# Designing a minibinder against CsgC

The target was the curli assembly protein CsgC from Pontibacter ummariensis.

Target sequence: MILSGQTSGVPLNAGLYEAHIKAELDGRTLRIKNVFENNSSKPVDFRYKFKLERTGKSGSAISSQSGTLRAAPGEEVNLSATRVSIHVGDTCTLVLHVYDGSTPIAHDTVTVPAN

Starting binder sequence: EEEEEEEEEEEIEEWLEGGPWIEVENLADSPTRVDVTIKGPDPMLVVIIVKTDDGKYERYYVKLDPDADSGGEVRVSIYLPPGSSVFVVFFPPQ

Modelled complex:
Amino acid sequence: MILSGQTSGVPLNAGLYEAHIKAELDGRTLRIKNVFENNSSKPVDFRYKFKLERTGKSGSAISSQSGTLRAAPGEEVNLSATRVSIHVGDTCTLVLHVYDGSTPIAHDTVTVPAN
Amino acid sequence: EEEEEEEEEEEIEEWLEGGPWIEVENLADSPTRVDVTIKGPDPMLVVIIVKTDDGKYERYYVKLDPDADSGGEVRVSIYLPPGSSVFVVFFPPQ
């Protein structure tokens, strides 16, 4: 099962910057790969924040990842891969935000319902 | 050298079978900060394993106490160099 989300809410230079959470549930493991695409003609210095929140009957887990990088014009940058143990009844919410300074330039959200 | 790496990988896989876990790999060419928070009702042994990009492993053990100010919350912060991975495995006491 492949899970993918896309939201639009960043009006600056529509389509120039893309953030993608590529999530796949493989048995007891949720496999996640985060990607940023600079589709502009200029390099961008960016920072990203990724948050995973898994909640279930036995408790919760939150993982946050952040970094500062530079993407060349036209570059697709792999940011991180995360694997997390998943049990029946767990729900995972995945949120990726990308910023240029204080300006949000891309984001993505994926929810994995465990039903 | 290679034999030692395979022993570490087998041990880590056994630990991943034993309890809740999170693995993060930094795919970028610059550092990533990783924060992991797990909440549970019992004291825990937290095993943190950093695999560097040359294939070596570094282990850290942290014992967390639910009576601490965290309220049964385990928080781990790791600075992860490019190409490195961190595994965080939580073992509640028996």
């Amino acid at each position: 099962m492949i899970l993918s989300g896309q939201t639009s809410g960043v009006p600056l230079n529509a389509g120039l910057y893309e953030a993608h959470i590529k999530a796949e549930l493989d048995g007891r493991t949720l496999r996640i790969k985060n990607v940023f695409e600079n589709n502009s003609s200029k390099p961008v210095d960016f920072r990203y924040k990724f948050k995973l929140e898994r909640t279930g009957k036995s408790g919760s887990a939150i993982s946050s990842q952040s970094g500062t990088l530079r993407a060349a014009p036209g570059e697709e940058v792999n940011l991180s891969a995360t694997r997390v143990s998943i049990h029946v009844g767990d729900t995972c919410t995945l949120v990726l935000h990308v910023y240029d300074g204080s300006t949000p330039i891309a984001h993505d959200t994926v929810t994995v319902p465990a039903n | 050298e290679e034999e030692e790496e395979e022993e570490e990988e087998e041990e880590i896989e056994e630990w991943l079978e034993g309890g809740p876990w999170i693995e993060v790999e930094n795919l970028a060419d610059s550092p990533t900060r990783v924060d992991v928070t797990i909440k549970g009702p019992d004291p825990m042994l937290v095993v943190i394993i950093v695999k560097t990009d040359d294939g070596k492993y570094e282990r850290y053990y942290v014992k967390l106490d639910p009576d601490a100010d965290s309220g049964g919350e385990v928080r781990v912060s790791i600075y992860l160099p490019p190409g490195s991975s961190v595994f965080v495995v939580f073992f509640p006491p028996q």

All structures and binding outcomes described here were predicted by computation, and none was measured.

1. The first candidate carried T32S and L45R, and predicted binding was unchanged. In the binder's second strand, Thr32 had hydrogen-bonded to target Tyr48, whereas serine only grazed Tyr48 and Ser66. Position 45, in the third strand, made no lasting contact as leucine or arginine. The Tyr48 bond therefore seemed dispensable, and the starting design remained the parent.

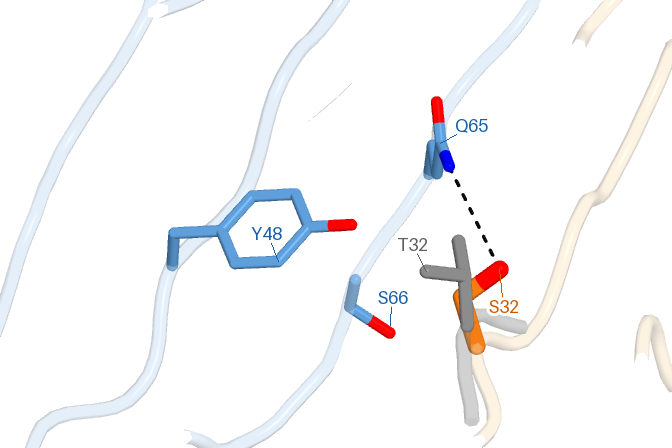
Binder edit T32S near target Tyr48, Gln65 and Ser66, with the old side chain gray, the new one orange and target residues blue. The close-ups each come from a single predicted structure, whose polar contacts are dashed; a bond that most other predictions lack is treated as absent in the text.

2. Together, E17Q, N26I and A28L reduced predicted binding. Neutral Gln17, in the binder's first helix, lost the salt bridge to target Arg28. Ile26, like asparagine, only brushed target Leu79, while Leu28 reached Leu79 as well as Leu69. Between them, binder Leu27 lost its backbone hydrogen bond with Leu79 and its contact with target Lys33. These losses may have mattered, but no single edit could be blamed, and none was kept.

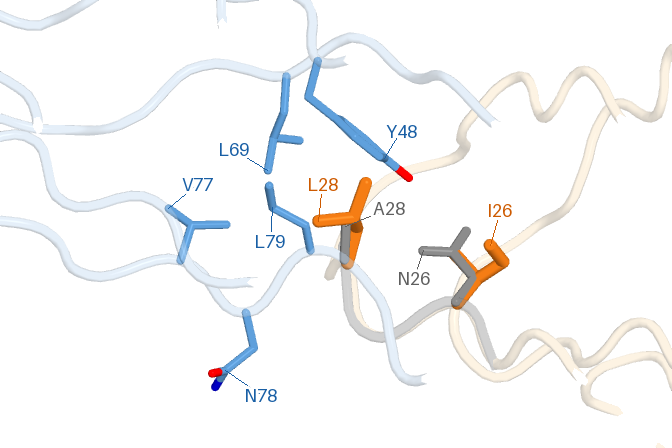
Binder edits A28L and N26I near target Tyr48, Leu69 and Leu79.

3. D35R left predicted binding unchanged. This second-strand position hydrogen-bonded to target Ser64 through the backbone, a bond that survived the reversal of side-chain charge. Binder Val36 also settled against target Ser63, with no evident benefit. The parent kept Asp35.

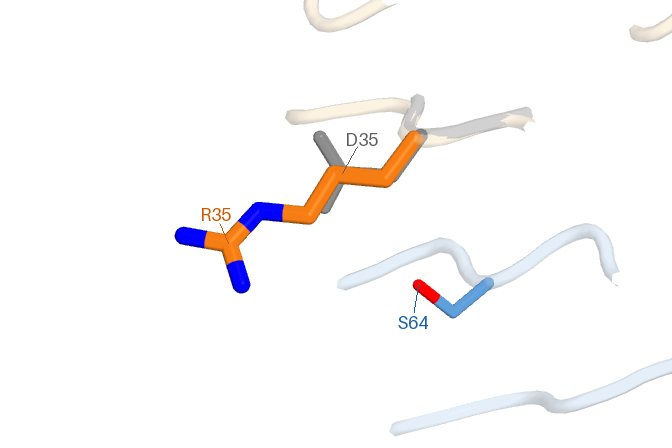
Binder edit D35R beside target Ser64.

4. With S30P, predicted binding held steady. Ser30, in the loop leading into the binder's second strand, had hydrogen-bonded to the backbone of target Thr68. Proline, which cannot donate a hydrogen bond, rested against target Leu69 instead. A nonpolar contact apparently made up for a polar one, and the edit was not retained.

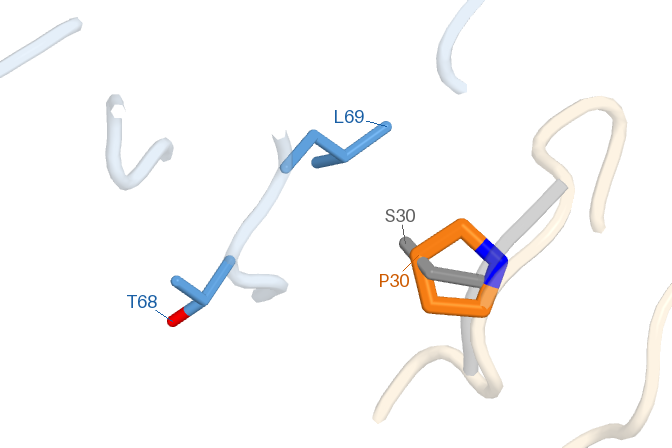
Binder edit S30P beside target Thr68 and Leu69.

5. R33Y made no appreciable difference to predicted binding. Arginine and tyrosine both paired with target Ser66 through the backbone of the binder's second strand. Trading a positive charge for an aromatic ring added no contact, and the parent stayed as it was.

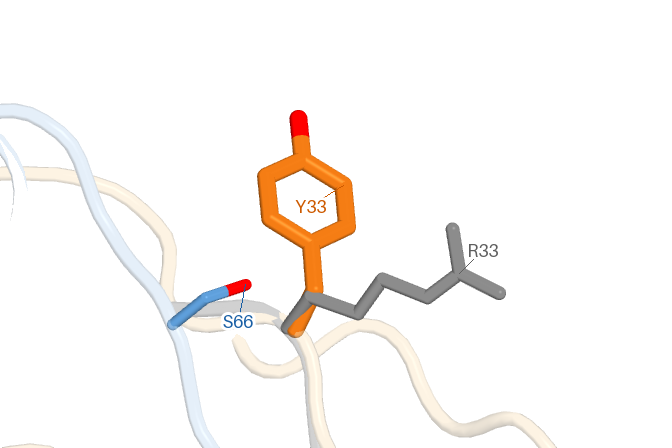
Binder edit R33Y beside target Ser66.

6. After E23K, predicted binding was unchanged. Glu23, in the binder's first strand, had formed a salt bridge with target Arg83, so lysine brought two positive charges close together. The backbone hydrogen bond and the packing against Arg83 both persisted, which suggested that they counted for more than the charge pairing. Glu23 stayed in the parent.

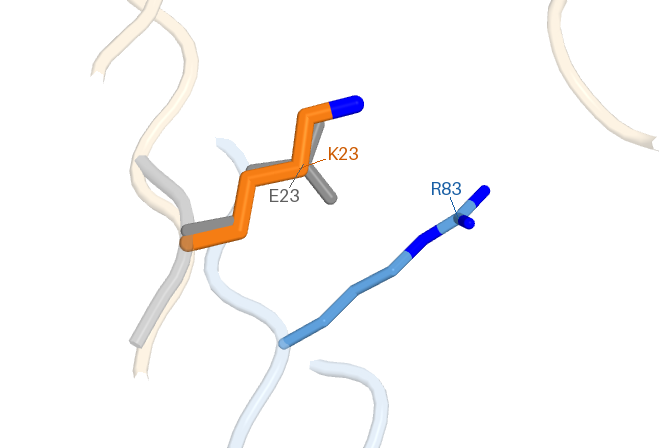
Binder edit E23K beside target Arg83.

7. N26M sharply reduced predicted binding. Asn26, at the end of the binder's first strand, had only grazed target Leu79, and methionine lightly touched Tyr48 and Ser80 as well. Elsewhere, binder Pro20 and Pro41 met target His87 and Ser58, respectively, and binder Ala28 gained a backbone bond with Leu79. These contacts did not explain the drop. Asparagine often supports turns, so it may have shaped the following loop. The edit was discarded.

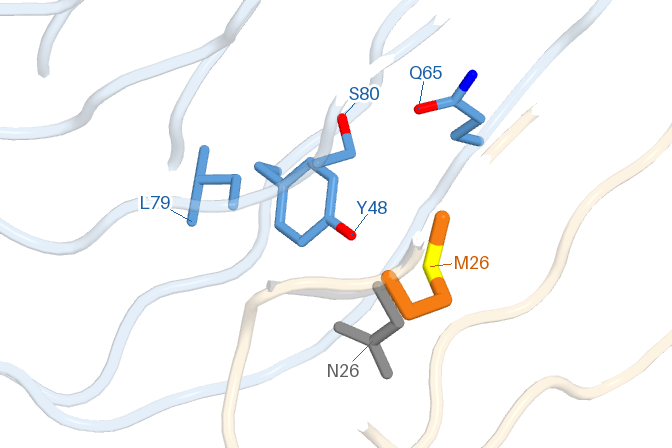
Binder edit N26M near target Tyr48, Gln65, Leu79 and Ser80.

8. The E25L candidate matched the parent in predicted binding. Leucine preserved the backbone hydrogen bond between the binder's first strand and target Ala81, and binder Ala28 gained one with target Leu79. Position 25 seemed to contribute mainly through its backbone, and the parent was retained.

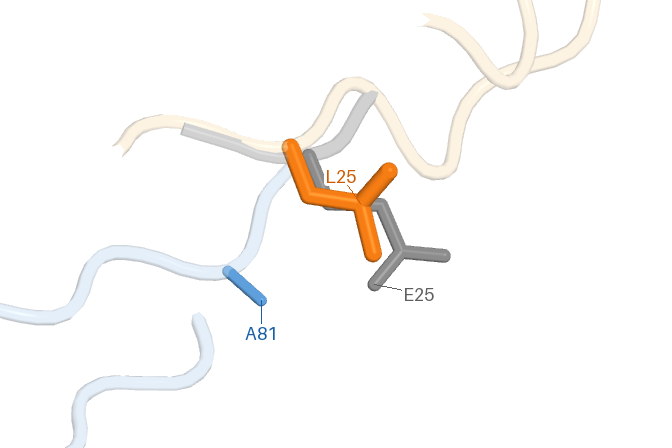
Binder edit E25L beside target Ala81.

9. V24R, P31G and V36E were combined, and predicted binding was reduced. In the binder's first strand, Val24 had leaned on target Gln65; arginine hydrogen-bonded to Ser63 and Gln65 and lay against Thr82. In the second strand, Glu36 also bonded to Ser63, while Gly31 in the loop only skimmed target Gly67. Binder Trp21 gained a bond to target Arg54. Burying charges or loosening the loop could have outweighed the new bonds, but the edits were not tested separately. All were dropped.

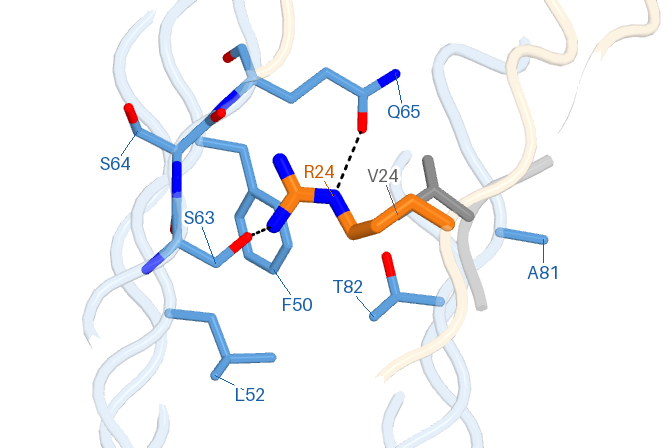
Binder edit V24R among target Phe50, Leu52, Ser63, Gln65 and Thr82.

10. For A28T, predicted binding stayed level. Alanine in this binder loop had contacted target Leu69, and the larger threonine reached Leu79 too. Meanwhile, binder Ser30 lost its hydrogen bond to the backbone of target Thr68. Gain and loss may have cancelled, and Ala28 was kept.

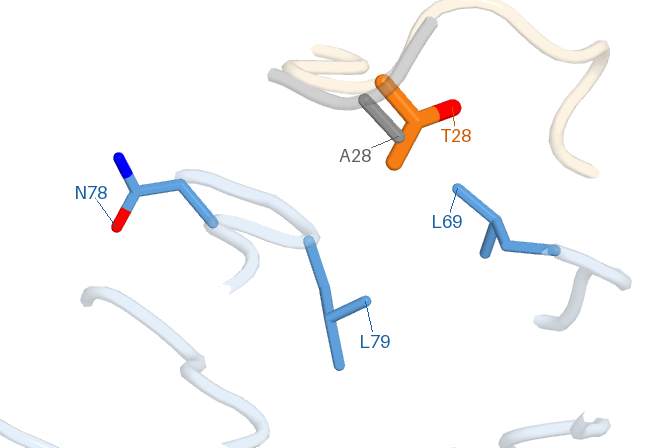
Binder edit A28T near target Leu69, Asn78 and Leu79.

11. A candidate with I22E, V24I and P31Y showed unchanged predicted binding. In the binder's first strand, Glu22 kept isoleucine's contact with target Val84 and added a hydrogen bond to Ser63, while Ile24 met Gln65 as valine had. Tyr31, in the loop, only brushed target Gly67. Binder Trp21 and Val34 lost contact with target Thr29 and Gln65, respectively. The combination was tolerated but not adopted.

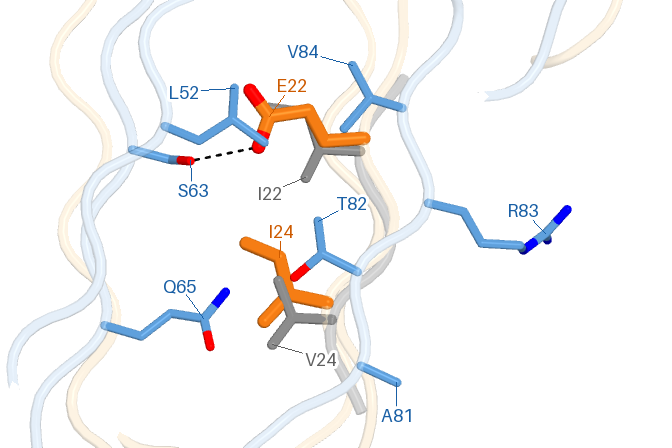
Binder edits I22E and V24I near target Ser63, Gln65 and Val84.

12. R33T left predicted binding where it was. Threonine is well suited to strands, and it held the same backbone bond with target Ser66 as the binder's arginine had. Like tyrosine, it offered no new contact, so the parent was not replaced.

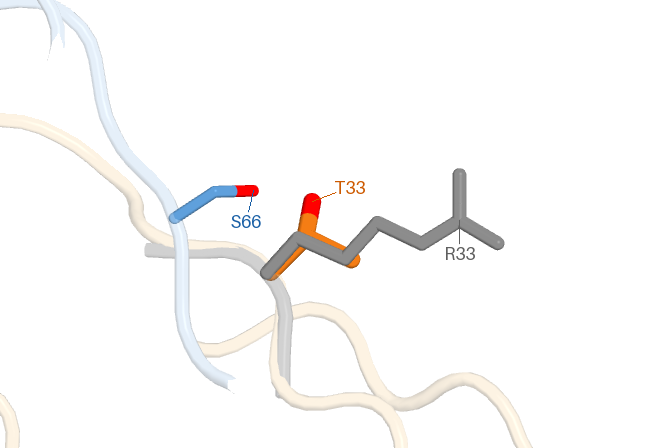
Binder edit R33T beside target Ser66.

13. V36I improved predicted binding. Valine in the binder's second strand had scarcely reached target Ile62 and Ser63, whereas isoleucine, one carbon larger, sat against Ser63. Binder Pro20 also met target His87, and binder Ala28 gained a backbone bond with target Leu79. The extra carbon probably filled a small gap while preserving the branched shape that favors strands. This candidate became the parent.

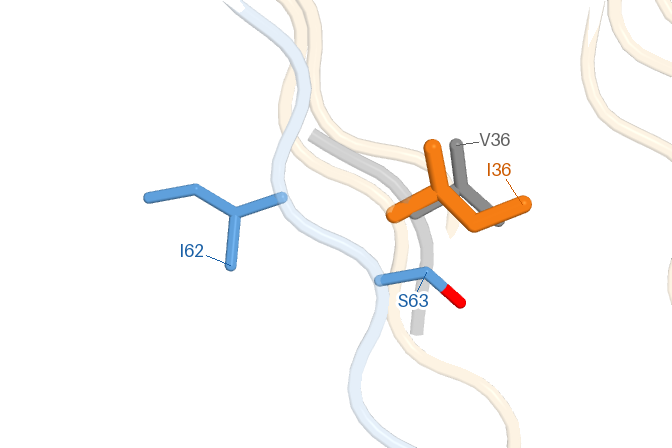
Binder edit V36I beside target Ile62 and Ser63.

14. With N26F, predicted binding was greatly reduced. Phenylalanine lacked even asparagine's faint contact with target Leu79. Binder Leu27 and Ala28 both lost their backbone bonds with Leu79, and binder Thr32 lost its bond to target Tyr48. Isoleucine, methionine and phenylalanine had now all appeared here in candidates with weaker predicted binding, consistent with asparagine setting the loop's shape. The parent kept Asn26.

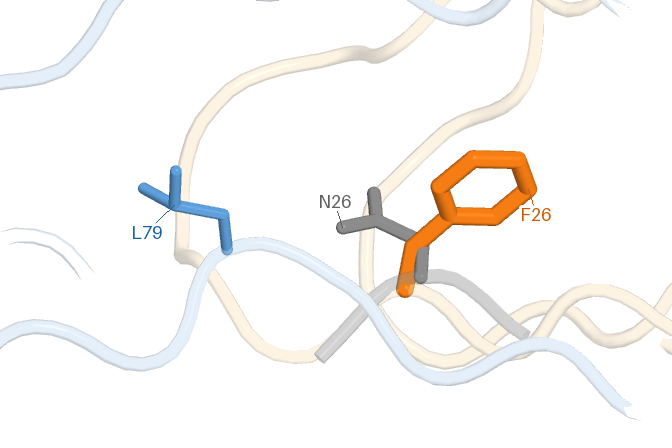
Binder edit N26F near target Leu79.

15. Predicted binding was improved by W21F. Tryptophan in the binder's first strand had lain against target Thr29, Arg83, Val84 and Ser85. Phenylalanine retained the Arg83 contact and the hydrogen bonding to Ser85, but gave up the other packing. Binder Leu27 and Ile38 gained contact with target Leu79 and Ala61, respectively, while binder Val34 left Gln65. The smaller ring may have let the strands seat better, and the edit was carried forward.

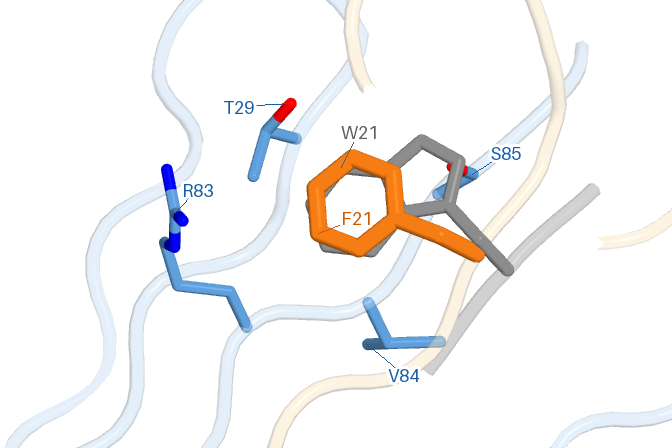
Binder edit W21F beside target Thr29, Arg83, Val84 and Ser85.

16. I22V had no appreciable effect on predicted binding. Isoleucine in the binder's first strand had rested on target Val84, and the shorter valine only skimmed Ala61, Arg83 and Val84. Close packing here did not appear essential. The parent retained Ile22.

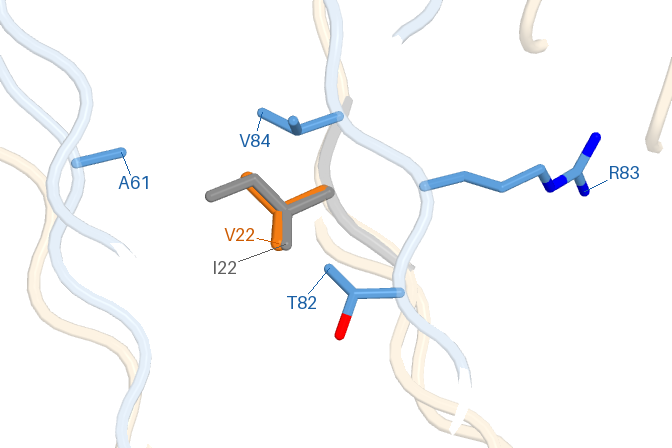
Binder edit I22V near target Ala61, Arg83 and Val84.

17. Under R33K, predicted binding was unchanged. Lysine kept both the positive charge and the backbone bond with target Ser66, and binder Val34 regained contact with target Gln65. As with tyrosine and threonine, the side chain at binder position 33 seemed to matter little, and Arg33 stayed.

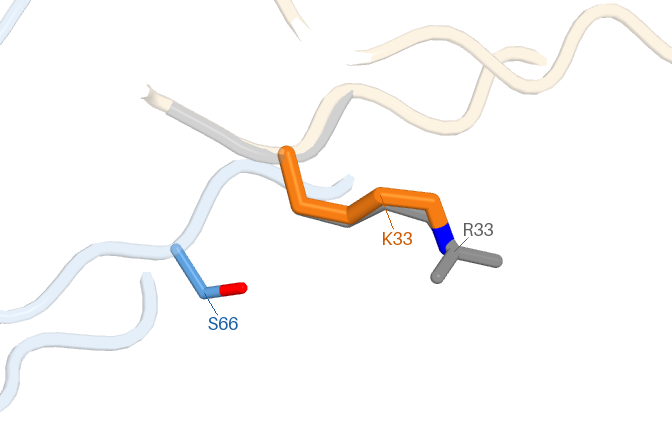
Binder edit R33K beside target Ser66.

18. Pairing P20D with G40H improved predicted binding. Pro20, early in the binder's first strand, had contacted target His87; aspartate kept that contact and added a salt bridge to Arg54 and a hydrogen bond to Ser85. Just beyond the second strand, Gly40 had only grazed target Ser58 and Gly59, whereas histidine lay against Ser58 and bonded to its backbone. Binder Phe21 and Ile22 also gained packing with target Ser85 and Ala61, respectively. Either edit could have helped secure this end of the interface, and both entered the parent.

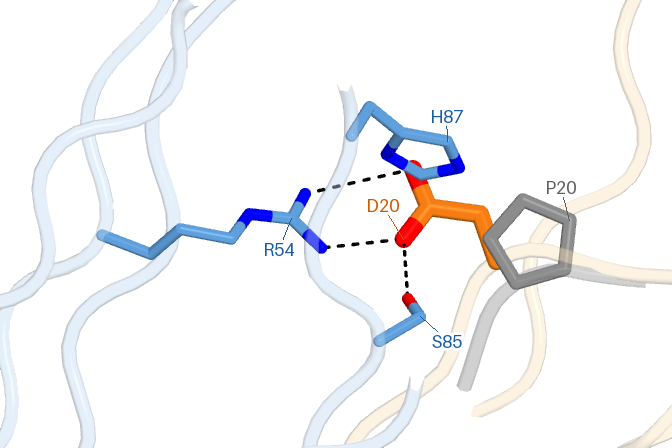
Binder edit P20D near target Arg54, Ser85 and His87.

19. L16R, I22V and V24P together improved predicted binding. In the binder's first helix, Leu16 had hardly reached target Arg83; arginine lay against it despite their like charges, and binder Glu13 lost a salt bridge to Arg83. Val22 kept contact with target Val84 but not Ala61, and Pro24 only brushed Gln65 and nearby target residues. Binder Thr32 gained packing against target Tyr48 and Ser66. The contacts did not clearly explain the improvement. I22V alone had been neutral in an earlier parent, which pointed tentatively to the other edits or the combination. All three were kept.

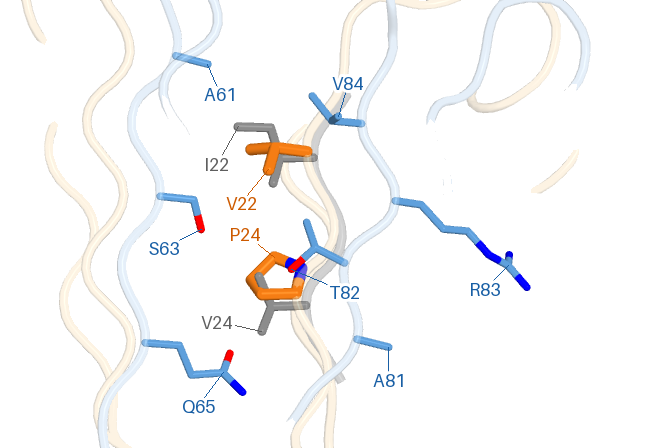
Binder edits I22V and V24P near target Ser63, Gln65, Arg83 and Val84.

Candidate 19 was the best design overall, carrying L16R, P20D, W21F, I22V, V24P, V36I and G40H. Its predicted binding was greatly improved over the start, and its interface was modelled with confidence.

Final binder sequence: EEEEEEEEEEEIEEWREGGDFVEPENLADSPTRVDITIKHPDPMLVVIIVKTDDGKYERYYVKLDPDADSGGEVRVSIYLPPGSSVFVVFFPPQ

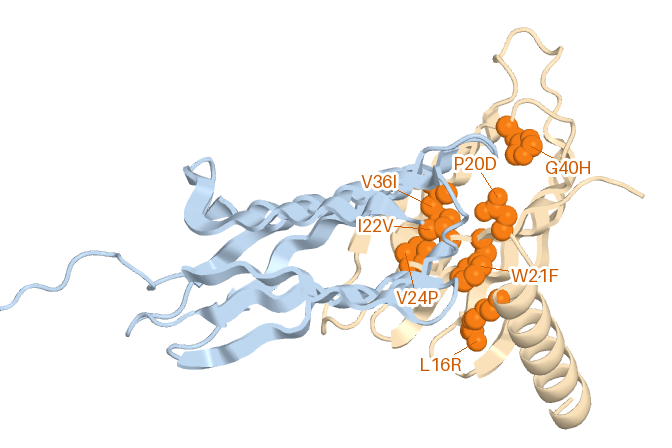
The final complex, with the target pale blue, the binder pale orange and side chains that differ from the start shown as orange spheres.

The predictions favored a binder that paired its backbone with two target strands. Binder positions 21, 23, 25, 27 and 28 ran along the target from Ser85 to Leu79, and positions 33, 35, 37 and 39 followed it from Ser66 to Ser60. Side chains at 23, 25, 33 and 35 could be changed, even in charge, with little predicted effect.

The clearest side-chain preferences were for modest changes in hydrophobic size: isoleucine over valine at 36, against target Ser63, and phenylalanine over tryptophan at 21, against Arg83. Aspartate at 20, facing target Arg54, and histidine at 40, facing Ser58, were favored as a pair. Arg16, Val22 and Pro24 were likewise supported only as a group. Leu27, never varied, spread across the target surface around Asn78 to Ala81.

Above all, the predictions favored keeping Asn26, despite its minimal contact with the target, and avoiding large hydrophobic residues there. With less certainty, they argued against combining charged residues at 24 and 36 with glycine at 31, where extra hydrogen bonds came with reduced predicted binding.